The target was the phenylalanyl-tRNA synthetase alpha subunit from Bacteroidota.

Target sequence: MKKDIVIPVVKDVHLAVVKEWNADFSSHDWIIYLINDMKEPMESVMIMSRGKHRDGRKTSTFRHAFKVVPAKSFIKVELIMENVFPFLNEFVLTYFKGTTLYDKTFMAAPHTIKESNLGDLPVMEVPGILLD

Starting minibinder sequence: QDEEIDFEEFRALMRKLAKFPPEINVNLIDLMEEMSKLSSDEERKKVVKDFLAKYGYGSEKVDELFDALIKIMRLLGMIQ

Computed backbone of the complex, before any changes:
């Protein structure tokens, strides 16, 4: 009997953008969430993000760390400003599941963060945009 | 570069950490947070040494783990 080669592949873990009302400023914010749709916790989670425009402009790099994201839960990562929606926004995620390190890069392509792209999200009961 | 992070360097450092004892995995953020509150590398290295000793590991891994952690902490903005 031949065993398939096991490659560490990120499954059931998502980044999403959600449009949220901010009562303090009577305005909407666009918020990046990490969604753990696994049956196991994510541990020692690290996310780094930056944006790059086709004209050469770049954002600062943003950095986030979380001790644990429980199974079937989500966590707020960062606010994303509308002035970077024309950028290619790259998010590098690393985390542990058990003793195995996983990593994945997610992208928000230019102009894809917009209300007409809102759809159903796993785990979260609000509309959002899944990043690839 | 002052504000630009090398994502490939970050990935490489994380993969290096994954080769250390698995107790690092679940305690990584706590360990780095404890180190970030200290003002000297000497104090931070003692934290690493005490952590490894708690799980029965000798001091031979202290320098390698400390160096990897410090680099990750800088990339995460936890220390200068």
């Amino acid at each position: 009997m031949k065993k398939d080669i096991v490659i560490p592949v990120v499954k059931d873990v998502h980044l999403a953008v959600v449009k949220e009302w901010n009562a303090d400023f009577s305005s909407h914010d666009w918020i990046i969430y990490l969604i753990n749709d696994m049956k196991e916790p994510m541990e020692s989670v690290m996310i780094m993000s930056r944006g790059k425009h086709r004209d050469g402009r770049k954002t600062s790099t943003f950095r986030h760390a979380f001790k644990v994201v429980p199974a079937k839960s989500f966590i707020k990562v960062e606010l994303i400003m509308e002035n970077v929606f024309p950028f290619l926004n790259e998010f590098v995620l690393t985390y542990f599941k058990g003793t195995t390190l996983y990593d994945k890069t997610f992208m928000a392509a230019p102009h894809t963060i917009k209300e007409s792209n809102l759809g159903d999200l796993p785990v979260m009961e609000v509309p959002g945009i899944l990043l690839d | 570069q002052d504000e630009e992070i090398d994502f490939e360097e970050f990935r490489a450092l994380m993969r290096k950490l994954a080769k250390f004892p698995p107790e690092i995995n679940v305690n990584l953020i706590d360990l780095m947070e404890e180190m970030s509150k200290l003002s000297s590398d000497e104090e931070r290295k003692k934290v690493v040494k005490d952590f490894l000793a708690k799980y029965g590991y000798g001091s031979e891994k202290v320098d390698e783990l400390f160096d990897a952690l410090i680099k990750i902490m800088r990339l995460l903005g936890m220390i200068q």

All structures and effects on binding described here were computed, and none was tested by experiment.

## Step 1: R11S/L75W

The binder's R11 lay against target V92, formed a salt bridge with D103 and hydrogen-bonded to T105, while binder L75 made a backbone hydrogen bond to target R63. The read on R11S/L75W was a probable loss in affinity, so the starting design remained the parent sequence. W75 kept the bond and added packing on target M48 and R63, but S11 made no lasting contact. Losing the long, charged arginine may have outweighed the added packing, though neither replacement was tried alone.

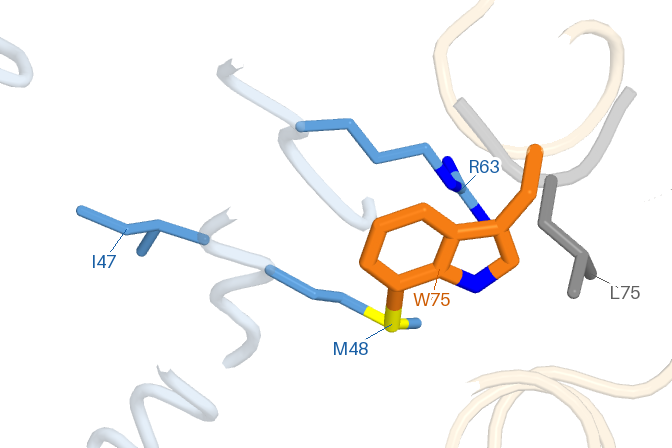
L75W beside target I47, M48 and R63, with the old side chain in gray, the new one in orange and target residues in blue. Throughout, dashed lines are the polar contacts of just the one model drawn; the discussion ignores those that don't recur across predictions.

## Step 2: E3D

E3, in the binder's opening loop, only grazed target S60, T61 and R63. When E3D was tried, modeled binding held steady, and the parent sequence was kept. D3 made a backbone hydrogen bond to target T61, while binder A18 lost contact with target F96. Shortening a peripheral side chain without changing its charge apparently mattered little.

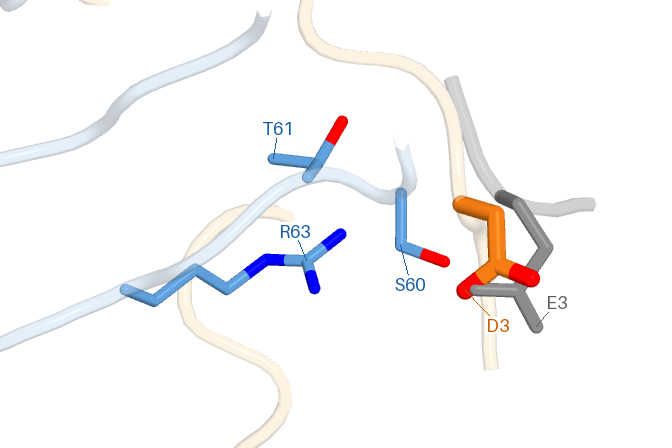
E3D beside target S60, T61 and R63.

## Step 3: E3N/N25L/I29R

This step changed E3 along with two residues of binder helix 2. N25 made a backbone hydrogen bond to target S44 and touched F96, and I29 rested on target S44 and K67. The predicted verdict on E3N/N25L/I29R was greatly reduced binding, and the set was discarded. The binder could not be placed reliably, leaving no contacts to interpret. Repulsion between R29 and target K67 was one possible cause.

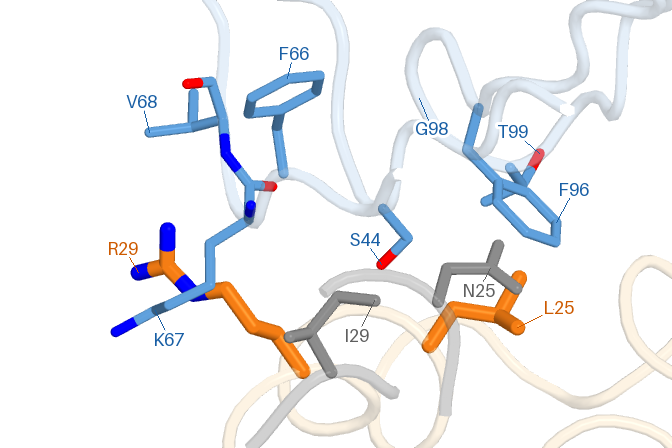
I29R and N25L, overlaid on the parent's pose, near target S44, K67 and F96.

## Step 4: R15V/D30E

R15 in binder helix 1 touched target L101 and paired with D103, while binder D30 formed a salt bridge with target K67. Following R15V/D30E, predicted binding was essentially unaltered, and the parent sequence stayed. Both new side chains only brushed the target, but binder E33 took up a salt bridge with K67. The original bridges seemed dispensable, perhaps because nearby charges could stand in.

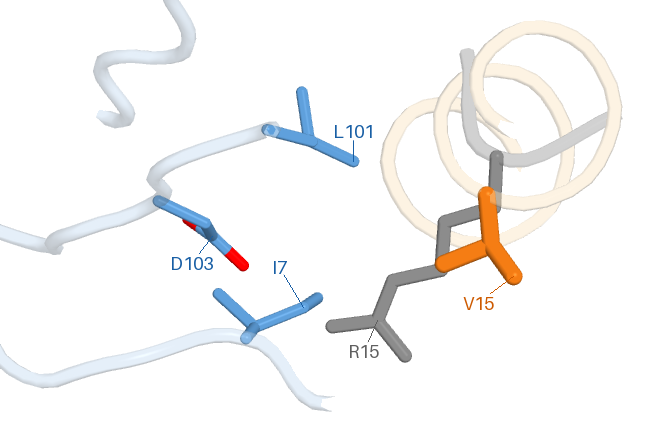
R15V beside target I7, L101 and D103.

## Step 5: F7I

F7 in binder helix 1 spread over target M48, S49, R50, E90 and V92. Computed affinity following F7I turned out about the same, and the replacement was not adopted. Of those partners the isoleucine kept only V92, and binder E33 again paired with target K67. The ring's broad contact was apparently worth less than it looked.

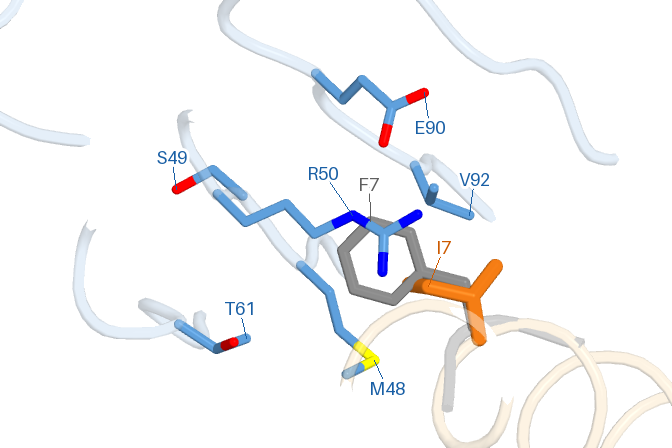
F7I among target M48, S49, R50, E90 and V92.

## Step 6: I5R/L75N

The binder's loop residue I5 nestled against target M48, T61 and R63 and made a backbone hydrogen bond to R50. L75 in binder helix 4 had its backbone bond to target R63. For I5R/L75N, the model's read was a loss in affinity, and the pair was dropped. N75 preserved its bond, but R5 had no stable contact, and binder E4 came near the like-charged target E90. Arginine probably suited this site poorly, since it offered nonpolar packing flanked by target arginines, although L75N may have contributed.

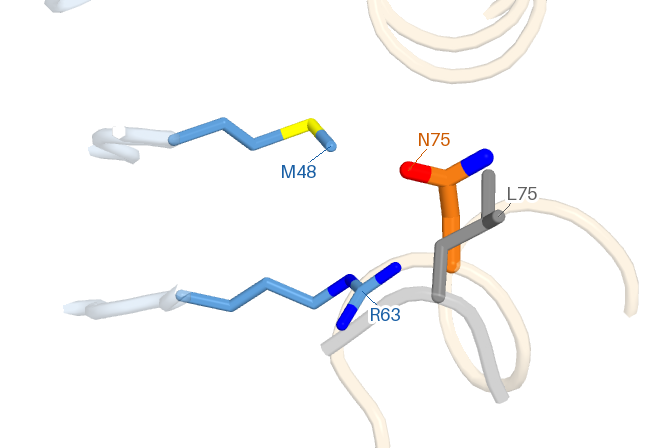
L75N beside target M48 and R63.

## Step 7: L76F

L76 in binder helix 4 packed only against target M46. With L76F, binding rose according to the model, and this variant became the parent sequence. F76 reached target M46, M48, R63 and H64, and binder M32 took over from L28 against M46. The larger, flat ring likely covered the methionines on the target's strands more fully than leucine could.

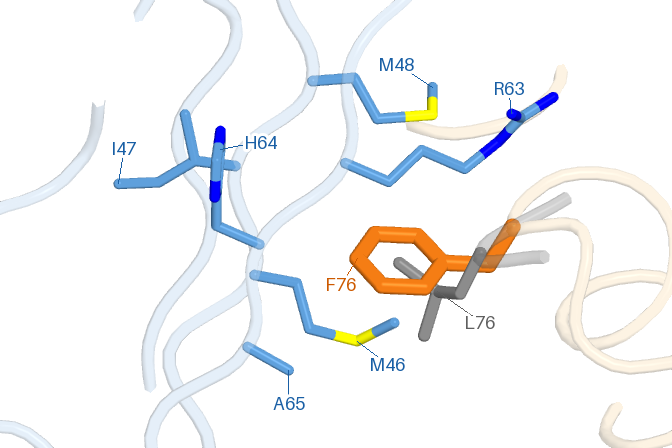
L76F among target M46, M48, R63 and H64.

## Step 8: A18M/V26K/A68I

Binder A18 touched target L101, binder V26 skimmed target E43 and S44, and binder A68 had no persistent contact. The computed verdict on A18M/V26K/A68I was improved binding, and all three were carried forward. M18 extended across target T99, T100 and L101, K26 leaned on target E43, and I68 stayed off the interface. Binder E4 also gained a salt bridge with target K52, and binder F76 reached target I47. Broader packing plausibly helped, but no single replacement could be credited.

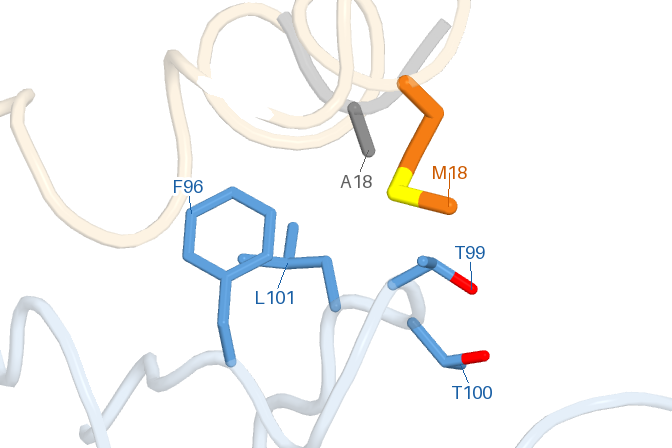
A18M beside target F96, T99, T100 and L101.

## Step 9: E3K/M14Q/G77N

In the new parent sequence, E3 touched target R50 and K58, with a backbone hydrogen bond to R50. M14 in binder helix 1 sat on target M46, T94 and L101, and binder G77 grazed target R63. Following E3K/M14Q/G77N, predicted binding was reduced, and the set was rejected. Q14 hydrogen-bonded to T94 but lost M46, K3 came away from the target, and N77 rested on R63. Either a polar amide on a hydrophobic patch or a lysine near positive target residues could have explained the loss.

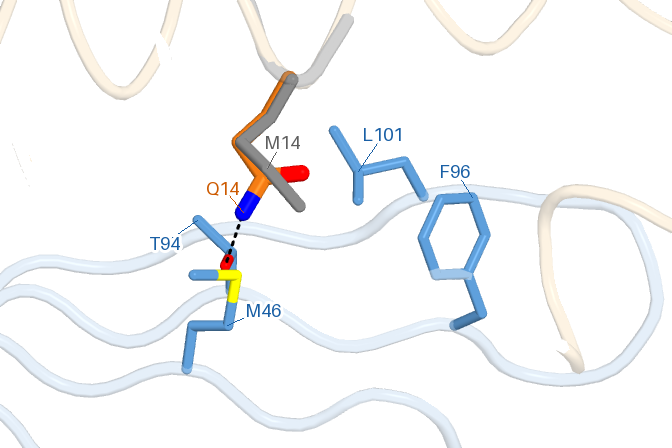
M14Q among target M46, T94, F96 and L101.

## Step 10: M14Q/M18A/F76L

Binder M14 contacted target M46, T94 and L101, and binder M18 covered target T99 to L101. Binder F76 spanned target M46 to M48 and R63 to A65. Modeled affinity following M14Q/M18A/F76L turned out far lower, and the parent sequence stood. Q14 again lost M46, A18 kept only L101, and L76 kept only M46. Thinning the nonpolar packing at several sites at once was the likely cause, consistent with phenylalanine's advantage in step 7.

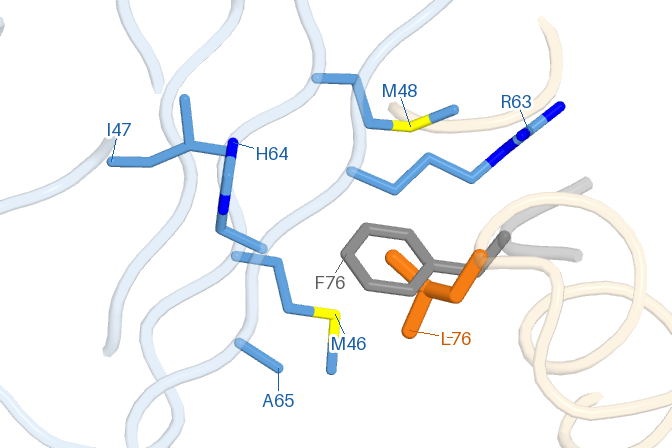
F76L among target M46, I47, M48, R63, H64 and A65.

## Step 11: M18A/K26R

Binder M18 lay along target T99, T100 and L101, and binder K26 touched target E43. The read on M18A/K26R was probably no real difference in predicted affinity, so neither was kept. A18 retained only L101, R26 still touched E43, and binder P22 met target T99. This suggested that M18 was not essential, and that the large loss in step 10 owed more to positions 14 and 76.

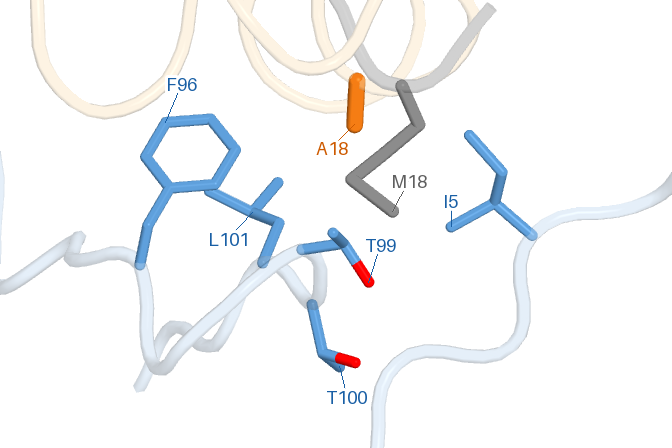
M18A beside target F96, T99, T100 and L101.

## Step 12: M14I

Here binder M14, which bridged target M46, T94 and L101, was replaced alone. When M14I was tried, modeled binding dropped, and methionine was retained. I14 touched target T94 and D103, and the binder shifted. Its R11 lost the bonds to target D103 and T105, while its D6 and E8 paired with target R63 and R50, respectively. Hydrophobicity alone seemed insufficient: isoleucine branches near the backbone and probably lacked methionine's reach and flexibility.

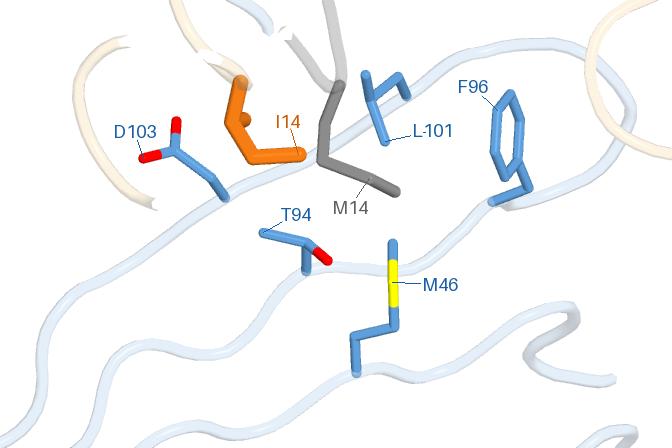
M14I among target M46, T94, L101 and D103.

## Step 13: F10D/L28A/F76D

F10 in binder helix 1 covered target M46, M48, V92 and T94. Binder L28 touched target S44, and binder F76 lay across the target strands bearing M48 and R63. The predicted verdict on F10D/L28A/F76D was sharply reduced binding, and the set was discarded. No dependable binding arrangement emerged. Exchanging aromatic rings for small charged groups, which are costly to remove from water, probably undermined the hydrophobic center of the interface.

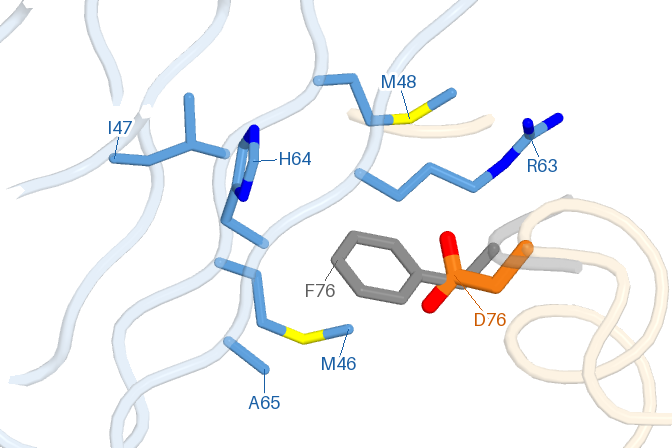
F76D, overlaid on the parent's pose, near target M46, M48, R63 and H64.

## Step 14: F7Y

Binder F7 now contacted target M48, S49, R50 and V92. Following F7Y, expected binding was about the same, and the parent sequence was unchanged. Y7 kept M48 and V92, and its hydroxyl gained no hydrogen bond to the target. Together with F7I, this suggested a position tolerant of different bulky side chains.

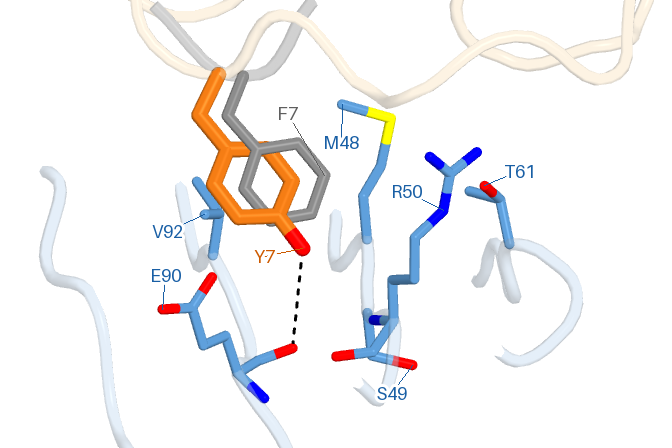
F7Y among target M48, S49, R50 and V92.

## Step 15: N25P/K61M

Binder N25 touched target F96, made a backbone hydrogen bond to S44 and also bonded to the backbone of G98. K61 in binder helix 4 had no regular target partner. Computed affinity following N25P/K61M turned out higher, and both entered the parent sequence. P25 kept the S44 and F96 contacts but not the G98 bond, M61 remained off the interface, and binder K26 formed a salt bridge with target E43. Proline may have stiffened the start of helix 2, although an indirect effect of M61 could not be excluded.

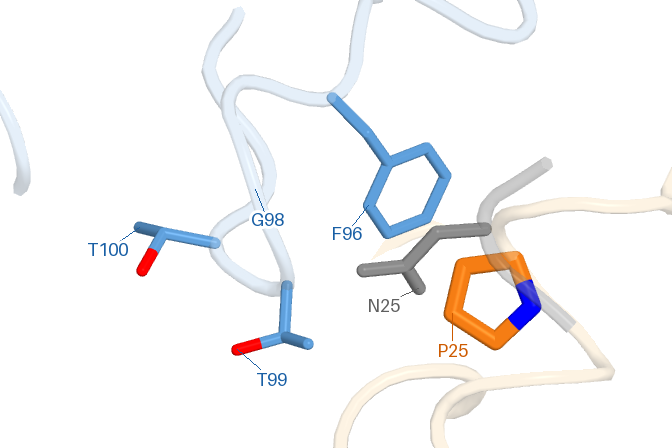
N25P beside target F96, G98, T99 and T100.

## Step 16: R11H/M32I/F76Y

Binder R11 bonded to target D103 and T105, and binder M32 rested on target M46. Binder F76 covered target M46, M48 and R63 to A65. For R11H/M32I/F76Y, the model's read was a loss in affinity, and none was kept. H11 touched D103 without the salt bridge or the T105 bond, and I32 scarcely reached M46. Y76 hydrogen-bonded to the backbone of target H64 but packed less widely. The loss of R11's bonds echoed step 1, though any of the three replacements could have been responsible.

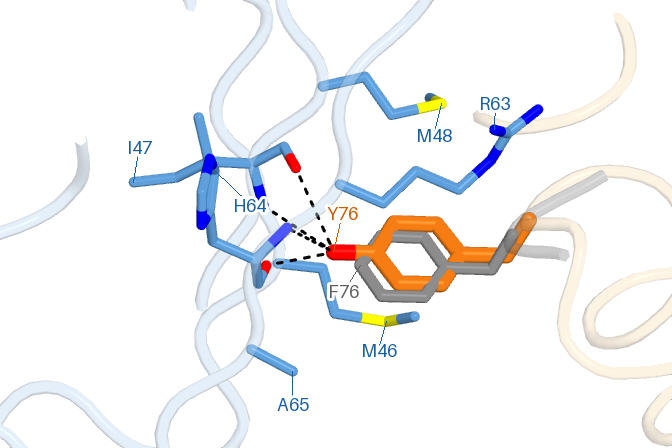
F76Y among target M46, M48, R63, H64 and A65.

## Step 17: I5Q/R15N

Binder I5 lay against target M48 and T61, with a backbone hydrogen bond to R50. Binder R15 touched target L101 and paired with D103. With I5Q/R15N, binding fell in the model, and the parent sequence was retained. Q5 made no lasting contact, while N15 kept L101 but lost the salt bridge. Since losing that bridge had been tolerated in step 4, I5Q was the likelier cause.

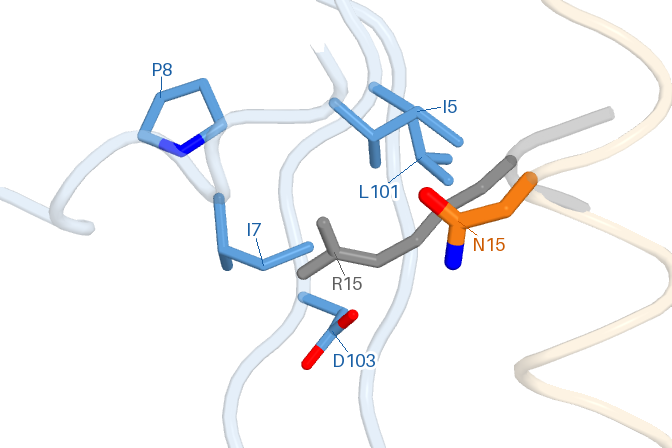
R15N beside target I7, P8, L101 and D103.

## The resulting design and what the target favored

The best design came from step 15. It carried A18M/N25P/V26K/K61M/A68I/L76F and was predicted to bind far better than the starting design, with a confidently modeled interface.

Final sequence: QDEEIDFEEFRALMRKLMKFPPEIPKNLIDLMEEMSKLSSDEERKKVVKDFLAKYGYGSEMVDELFDILIKIMRLFGMIQ

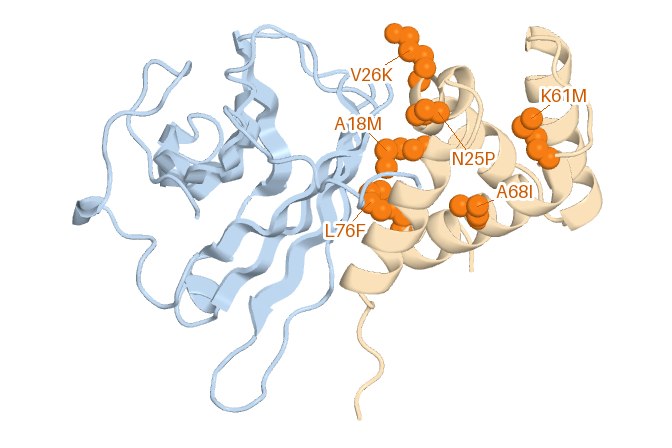
The final complex, with the target in pale blue, the binder in pale orange and side chains that differ from the start as orange spheres.

The predictions favored nonpolar coverage of the target strands around M46, M48, T94 and L101. The clearest evidence, from single replacements, supported phenylalanine over leucine at binder position 76 and flexible methionine over isoleucine at 14. Combined replacements suggested keeping a hydrophobic residue at 5, an aromatic ring at 10, and arginine at 11 to reach target D103 and T105.

Around that center, the favored design placed P25 against target F96 and K26 opposite target E43, though neither benefit was isolated. Binder positions 3, 7, 15, 18 and 30 each tolerated some change. The predictions argued against charged or polar side chains at binder positions 5, 10, 14 and 76, and against shortening R11. New hydrogen bonds or salt bridges did not appear to make up for lost packing at the center.